Designing a minibinder against a Type II methyltransferase

The target was a Type II methyltransferase, modelled with this sequence: MKELTGETDDEYNVHCNLPINNIICSEASKLLKTFPNNCIDLVVTSPPYDNLRDYKGYSFDFKSIAKELFRVIKEGGVVVWVVADATIDGSETGTSFKQALHFKEIGFNLYDTMIYRRLGMRFPESSRYYPCFEFMFVLSKGKPKTINLIKDRKNITVGQKLARKSQDRNKDGELKPNSAYRLDKNRRILSYGVRWNIWEYHTGGVGKSYKEPFVSKHPAVFPEKLAEDHIKSWSNEEDIVLDPMCGSGTTCKMALKNNRKFIGIDISEEYCEIARRRLKPFLEQRKLI

The starting minibinder had this sequence: MTLEELVKYMAAFDKEDQKIFAERIKEKGYTAEQVFQTMAENGFGGDEQLRQAVEEVYAEPDQ

Predicted structure:
């Protein structure tokens, strides 16, 4: 009993015991209930699409997880929710739209509906246009406190040629210098503006079956650059980045590589072990600095 | 997770991360032949990067 210290262990432990820079094997809503209110700066996650296979009899409980995410996110914190819908019996499930609207219902702002356009990978269809994108819903608790917009969109203006001089003959027929025939294409100025909210990334899946969309729909399989870009946009160094369904740990790896703190949660012991191994070199490297 | 699920999942990663998956698969007692058979059955039989990642891991001593 520590009553003589003047502090309760529960209050002190809640603030001191966040599993910073760790991967925890747990059902997400169960672990999140142990977190204090307003303790996470950023979430970047790709949840299970339309009923991932249960590993221990658990199913994905979106409403419970969304509720806990709202509670644990700081005021001004952001949740990036990367999703797409399955097609079942000729109809898209609409799950992504229902989830976005539910986030609004529980108190999030839908700050931006962004598009992740997959490059290089095609999923041929005989009776539908080929699917090539996923949603990246950007949700906020209040007004986003951290906004570091990426400015890599070329703002291309039709270039203006600089005036050229021609070479003329004087009255006696002698040539004088003439530069007017040279095309001066080098004076165009390119500037960079804020990105559009459609982001393009190449996906993995070299040599994949066109009838096997598992890779593109697996929650742990999205580009490292996608995660990195969101982490840099919506957080600062030393901020806490959570992935409550981290899979093999891509978000956590990118947070660590960009000097953020991370917390990763996944129900699969196998994914958690793989994530820990992926992160280990970067954790060791950070300790050397 | 089944071997099929692990093989399908690892195929989406770069070679460095594929080797991490292959190490886990080897530790679970699967043989290289089982992995290559699973690759062939699931459309990854021509995936040279994945094959090399698996081959490199299985060529290493278990210790």
């Amino acid at each position: 009993m520590k009553e003589l210290t003047g502090e309760t262990d529960d209050e002190y432990n809640v603030h001191c015991n966040l599993p910073i820079n760790n991967i925890i094997c747990s059902e997400a809503s169960k672990l999140l209930k142990t977190f204090p209110n307003n303790c996470i700066d950023l979430v970047v996650t790709s949840p299970p699409y339309d009923n991932l296979r249960d590993y221990k009899g658990y199913s994905f409980d979106f409403k419970s997880i969304a509720k806990e995410l709202f509670r644990v996110i700081k005021e001004g914190g952001v949740v990036v929710w990367v999703v797409a819908d399955a097609t079942i019996d000729g109809s898209e499930t609409g799950t992504s739209f229902k989830q976005a609207l539910h986030f609004k219902e529980i108190g999030f702002n839908l700050y931006d509906t962004m598009i992740y356009r997959r490059l290089g990978m095609r999923f041929p269809e005989s009776s539908r246009y080929y699917p090539c994108f996923e949603f990246m819903f950007v949700l906020s608790k209040g007004k986003p406190k951290t906004i570091n917009l990426i400015k890599d969109r070329k703002n291309i203006t039709v270039g203006q040629k600089l005036a050229r001089k021609s070479q003329d003959r004087n009255k006696d027929g002698e040539l004088k210098p003439n530069s007017a025939y040279r095309l001066d294409k080098n004076r165009r100025i390119l500037s960079y503006g804020v990105r559009w909210n459609i982001w393009e990334y190449h996906t993995g899946g070299v040599g994949k079956s066109y009838k096997e969309p598992f890779v593109s729909k697996h929650p742990a399989v999205f580009p490292e650059k996608l995660a990195e870009d969101h982490i840099k946009s919506w957080s600062n160094e030393e901020d806490i980045v959570l992935d409550p369904m981290c899979g093999s740990g891509t978000t956590c790896k990118m947070a660590l590589k960009n000097n953020r703190k991370f917390i990763g949660i996944d129900i699969s012991e196998e994914y958690c072990e793989i994530a820990r191994r992926r992160l280990k070199p970067f954790l060791e490297q950070r300790k050397l600095i | 997770m089944t071997l099929e699920e692990l093989v399908k999942y690892m195929a989406a990663f770069d070679k460095e991360d594929q080797k991490i998956f292959a190490e886990r698969i080897k530790e679970k007692g699967y043989t290289a032949e089982q992995v290559f058979q699973t690759m062939a059955e699931n459309g990854f039989g021509g995936d040279e990067q994945l094959r090399q990642a698996v081959e490199e891991v299985y060529a290493e001593p278990d210790q």

All structures and outcomes here were predicted rather than measured, and real binding may differ.

The first design carried A12D, which was predicted to hinder binding. Ala12, in the binder's first helix, had rested against the target's Val221, and with aspartate there the binder could not be placed reliably. A charged group probably fitted poorly beside that nonpolar side chain. The starting sequence remained the parent, the best design so far and the basis for the next change.

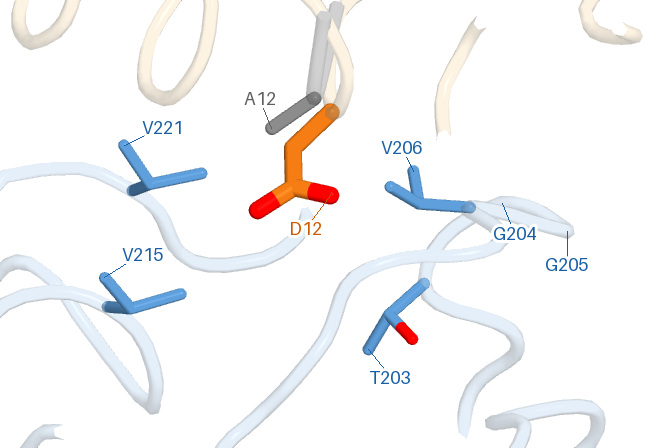
A12D, with the old side chain in gray, the new one in orange and target residues, including Val215 and Val221, in blue. Only one of the repeated predictions is pictured each time, with dashes for its possible hydrogen bonds; the text goes by what most predictions agree on, which may be fewer bonds.

The I20E variant performed far worse than the parent in the prediction. Ile20, in the binder's second helix, had lain against the target's Arg277 and Arg278. Glutamate might seem a natural partner for arginines, but no dependable complex emerged. This suggests that the isoleucine was making use of the nonpolar stretches of their side chains.

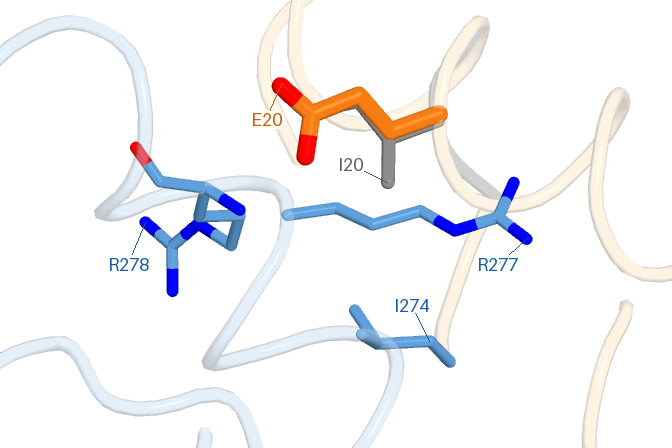
I20E laid onto the parent's pose, beside target residues Ile274, Arg277 and Arg278.

With I20F, the binder ended up with far worse predicted binding. Phenylalanine kept the position hydrophobic, yet the binder's placement again became uncertain. A broad, rigid ring may not have fitted where isoleucine nestled against the target's Arg277 and Arg278.

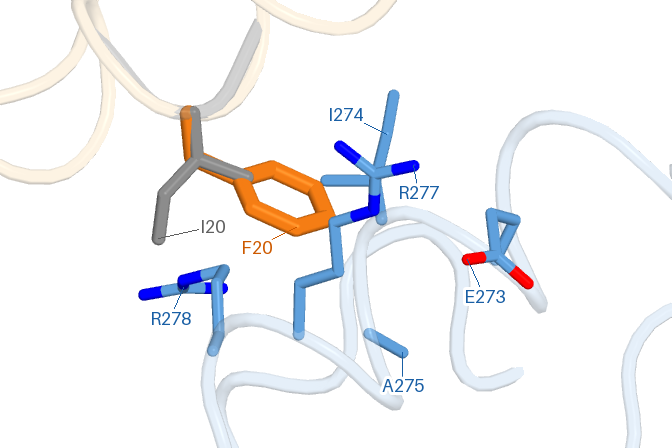
I20F overlaid on the parent's pose, near target residues Ile274, Arg277 and Arg278.

F21Y was predicted to leave the design a poorer binder than the parent. Phe21, in the second helix, had touched the target's Ile274, whereas the tyrosine version had no clear binding arrangement. The added hydroxyl may have brought too much bulk or polarity to a nonpolar spot.

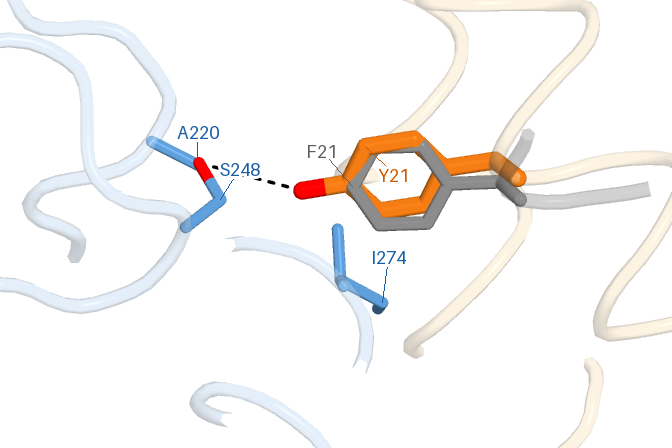
F21Y with target residues Ala220, Ser248 and Ile274.

For this binder, F13I was expected to hinder binding severely. Phe13, in the loop between the first two helices, had leaned on the target's Arg278, and the variant could not be positioned with confidence. In this parent, the shorter, branched side chain perhaps failed to fill the space left by the ring.

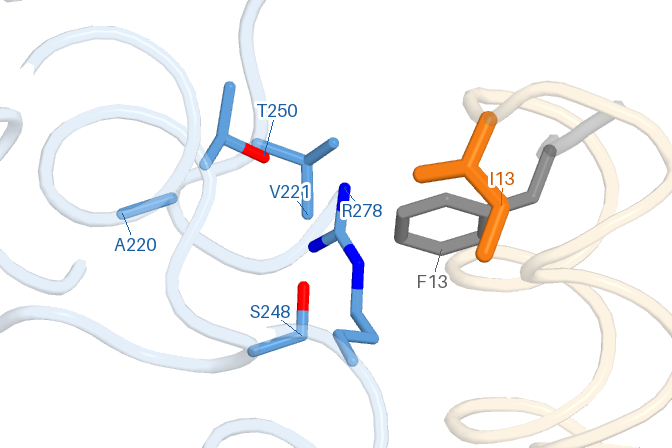
F13I among target residues Val221, Ser248 and Arg278.

Against the target, the R24E variant was computed to perform far worse than the parent. Arg24, in the second helix, had pressed against the target's Arg277 despite their shared positive charge. Reversing that charge gave no trustworthy complex. The target's Glu270 and Glu273 also lay nearby, so glutamate may simply have traded one repulsion for another.

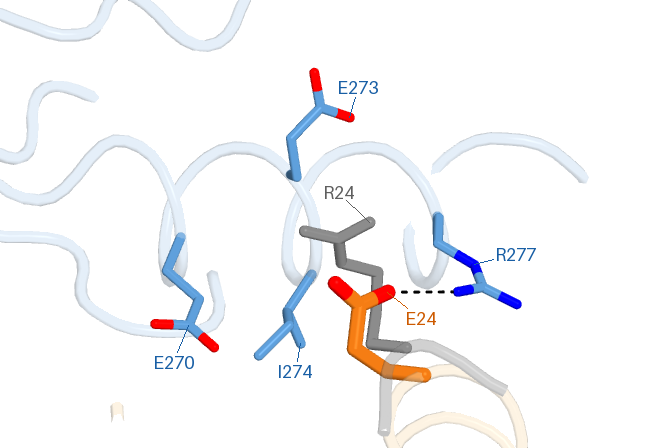
R24E with target residues Glu270, Glu273, Ile274 and Arg277.

As for T2R, the modelled binder ended up binding about as well as before. Thr2, in the binder's opening loop, had made no lasting contact with the target. Arginine came close to the target's Arg53, a like charge, with no evident gain or cost, and the change was not kept.

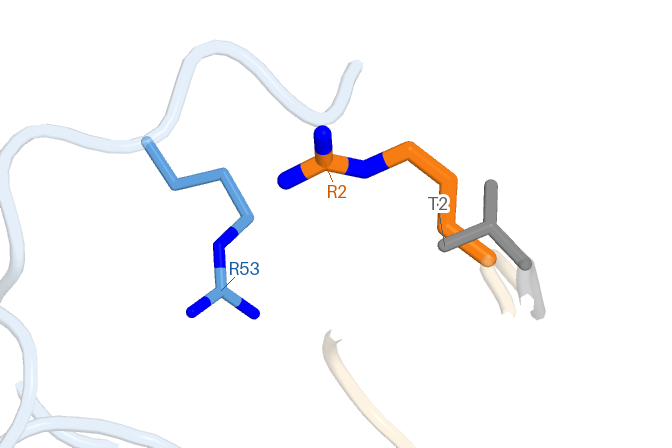
T2R beside the target's Arg53.

A11L was predicted to leave binding essentially unchanged. Ala11, in the first helix, had no consistent partner, and leucine only grazed the target's Thr203, Gly204 and Glu212. Meanwhile, the binder's Tyr9 lost its contact with the target's Ala220. The parent stayed as it was.

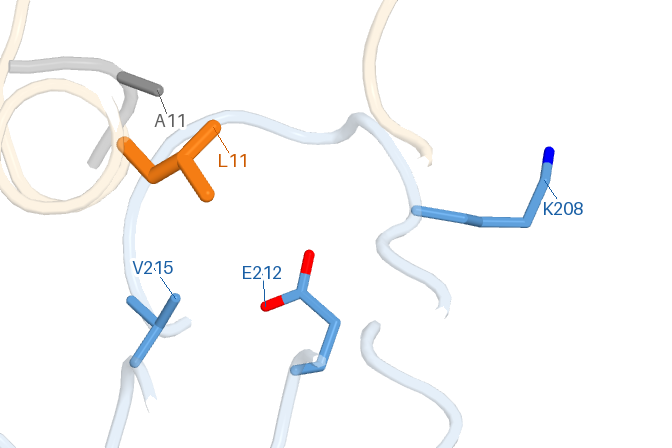
A11L with target residues Lys208, Glu212 and Val215.

Y9L helped predicted binding, and this design became the parent. Tyr9, in the first helix, had contacted the target's His218, Ala220, Val221, Ser248 and Tyr271, and had hydrogen-bonded to both the backbone and side chain of Ser248. Leucine retained only the contact with Tyr271, so the contacts alone did not explain the gain. Possibly a smaller, wholly nonpolar side chain sat more easily here than a buried phenol.

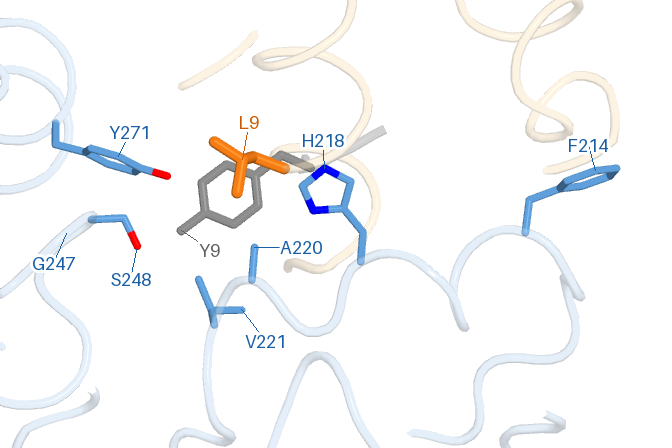
Y9L among target residues His218, Ala220, Val221, Ser248 and Tyr271.

The L6M variant performed on par with the new parent in the model and was set aside. At this first-helix position, leucine and methionine alike only brushed the target's Glu270 and Ile274, so the swap probably altered little at the interface.

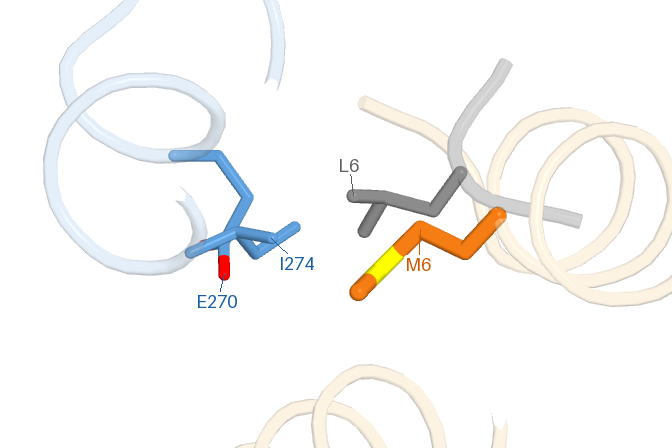
L6M near target residues Glu270 and Ile274.

With F13L, the binder's expected binding ended up far worse. In this parent, Phe13 had rested on the target's Ser248 and Arg278, and leucine left the docking uncertain. Being hydrophobic was apparently not enough to replace the ring in this setting.

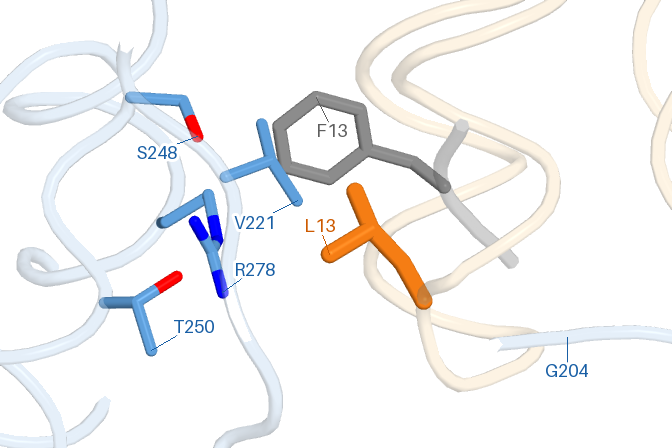
F13L with target residues Val221, Ser248 and Arg278.

Against the parent, L9I was predicted to leave binding about the same. Like leucine, isoleucine met the target's Tyr271, and it also reached His218, while the backbone of the binder's Ala11 gained a hydrogen bond to the target's Lys208. These additions brought no clear benefit. Either aliphatic side chain seemed to serve, and Leu9 stayed.

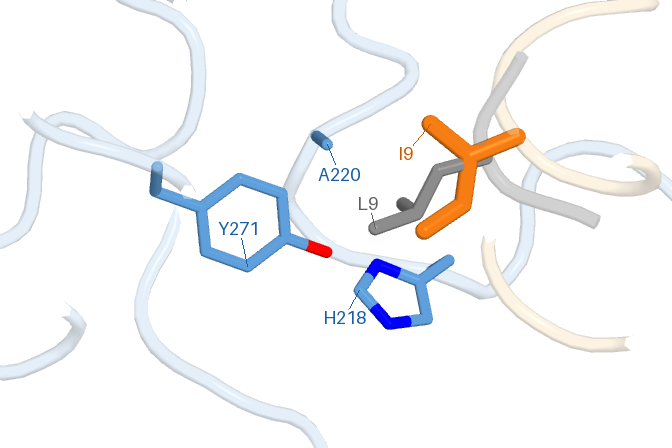
L9I with target residues His218, Ala220 and Tyr271.

R24F greatly helped binding in the prediction and was carried forward alongside Y9L. In the parent, Arg24 had formed a salt bridge with the target's Glu270 and lain against Glu273 and the like-charged Arg277. Phenylalanine gave up the salt bridge but spread across all of these residues and Ile274. It probably gained by covering nonpolar surface without a charge conflict. Elsewhere, the backbone of the binder's Met1 gained a hydrogen bond to the target's Glu270, and the binder's Glu23 lost its salt bridge to Arg277.

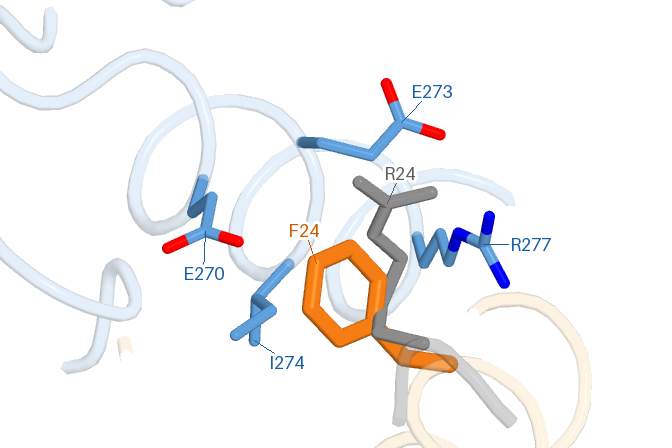
R24F with target residues Glu270, Glu273, Ile274 and Arg277.

The D14P variant was predicted to perform worse than this parent. Asp14, in the loop after the first helix, had sat near the target's similarly negative Glu224, while proline made no persistent contact. Removing a repulsion would not explain the decline, but proline may have restricted the loop's backbone unfavorably.

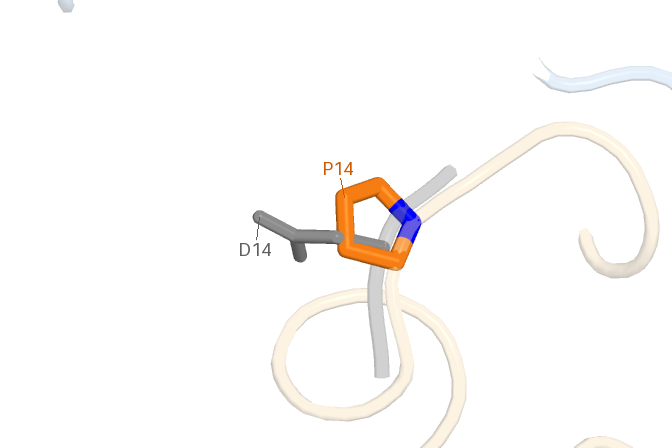
D14P, with no target residue close enough to be drawn.

As for F21V, the binder ended up binding better in the model, and the change joined Y9L and R24F in the parent. Valine only skimmed the target's Ile274, which Phe21 had contacted more fully, but the binder's Leu9 now reached both Ile274 and Ser248 on the target. Less bulk at position 21 may have let neighboring residues settle closer, which would also fit the poorer result with tyrosine.

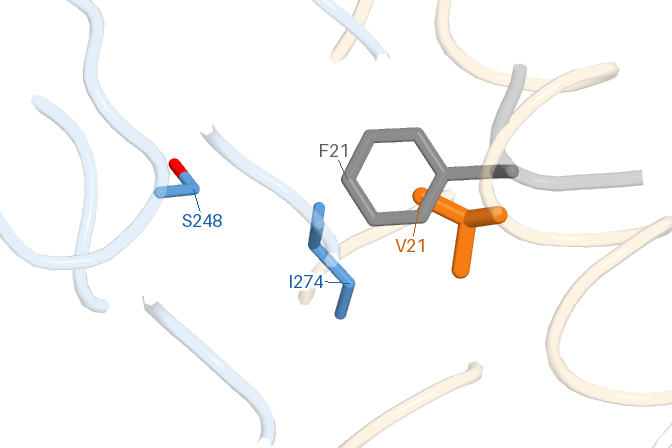
F21V with target residues Ser248 and Ile274.

F13I, tried again on this parent, was predicted to leave binding roughly unchanged and was not kept. Isoleucine held on to the target's Arg278 but lost Val221, and the binder shifted. Its Asp14 came against the target's Glu224, while its Glu16 approached that same negative residue and formed a salt bridge with the target's Lys253. The intervening changes may have made this alternative fit possible, though none could be singled out.

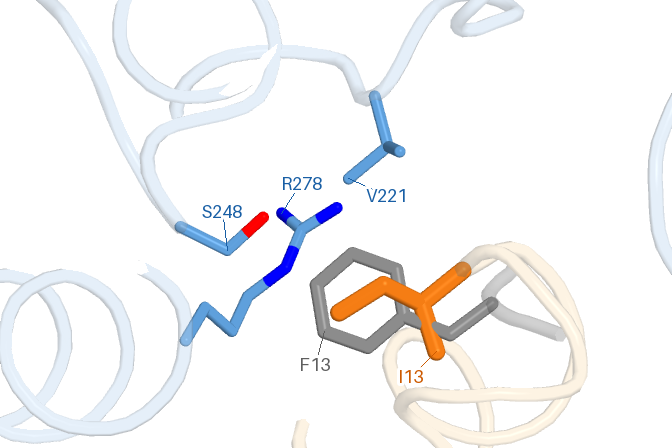
F13I beside target residues Val221, Ser248 and Arg278.

For this binder, I20Q was predicted to hinder binding badly. Ile20 had still been lying against the target's Arg277 and Arg278, and glutamine yielded no reliable arrangement. Since charged, aromatic and neutral polar replacements all fared poorly, the site probably depended on a compact aliphatic shape.

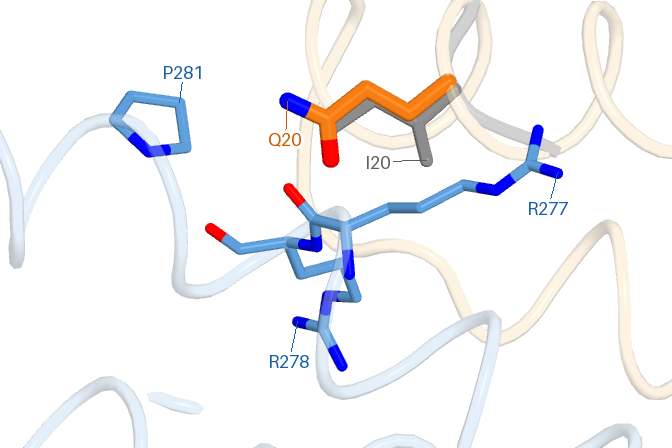
I20Q laid onto the parent's pose, near target residues Arg277, Arg278 and Pro281.

The best design combined Y9L+F21V+R24F. It had a confidently modelled interface and was predicted to bind far better than the start.

Its sequence was: MTLEELVKLMAAFDKEDQKIVAEFIKEKGYTAEQVFQTMAENGFGGDEQLRQAVEEVYAEPDQ

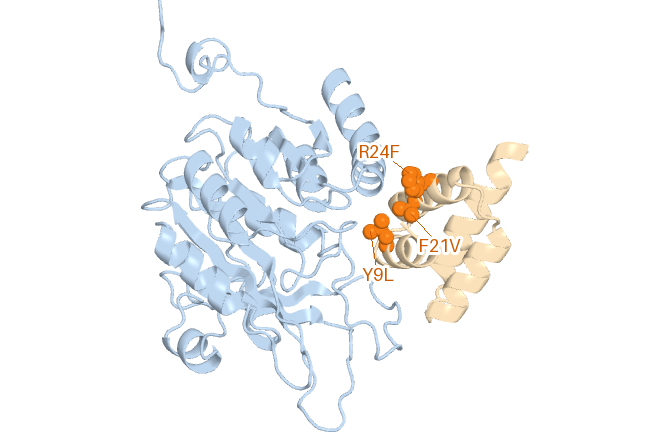
The whole final complex, with the target in pale blue, the binder in pale orange and the side chains changed by Y9L+F21V+R24F as orange spheres.

Overall, the predictions favored well-fitted nonpolar side chains along the target helix bearing Glu270, Tyr271, Ile274, Arg277 and Arg278, despite its many charges. On the binder, that meant phenylalanine at 24, isoleucine at 20, leucine or isoleucine at 9, and valine in preference to a ring at 21. Phenylalanine was the safest choice at 13, where isoleucine was tolerated only once the other changes were in place. Around this center, the binder's Asp17 formed salt bridges with the target's Lys253 and Arg278, its Glu27 with Arg277, and its Lys28 with Glu270. Its Met1 rested on the target's Glu270 and Tyr271. These surrounding binder positions were not varied, so their importance remained untested.

The predictions disfavored acidic residues at binder positions 12, 20 and 24, glutamine or phenylalanine at 20, tyrosine at 21, leucine at 13 and proline at 14. At the center of this site, they favored a good nonpolar fit over added hydrogen bonds or a charge opposite to that of a nearby arginine.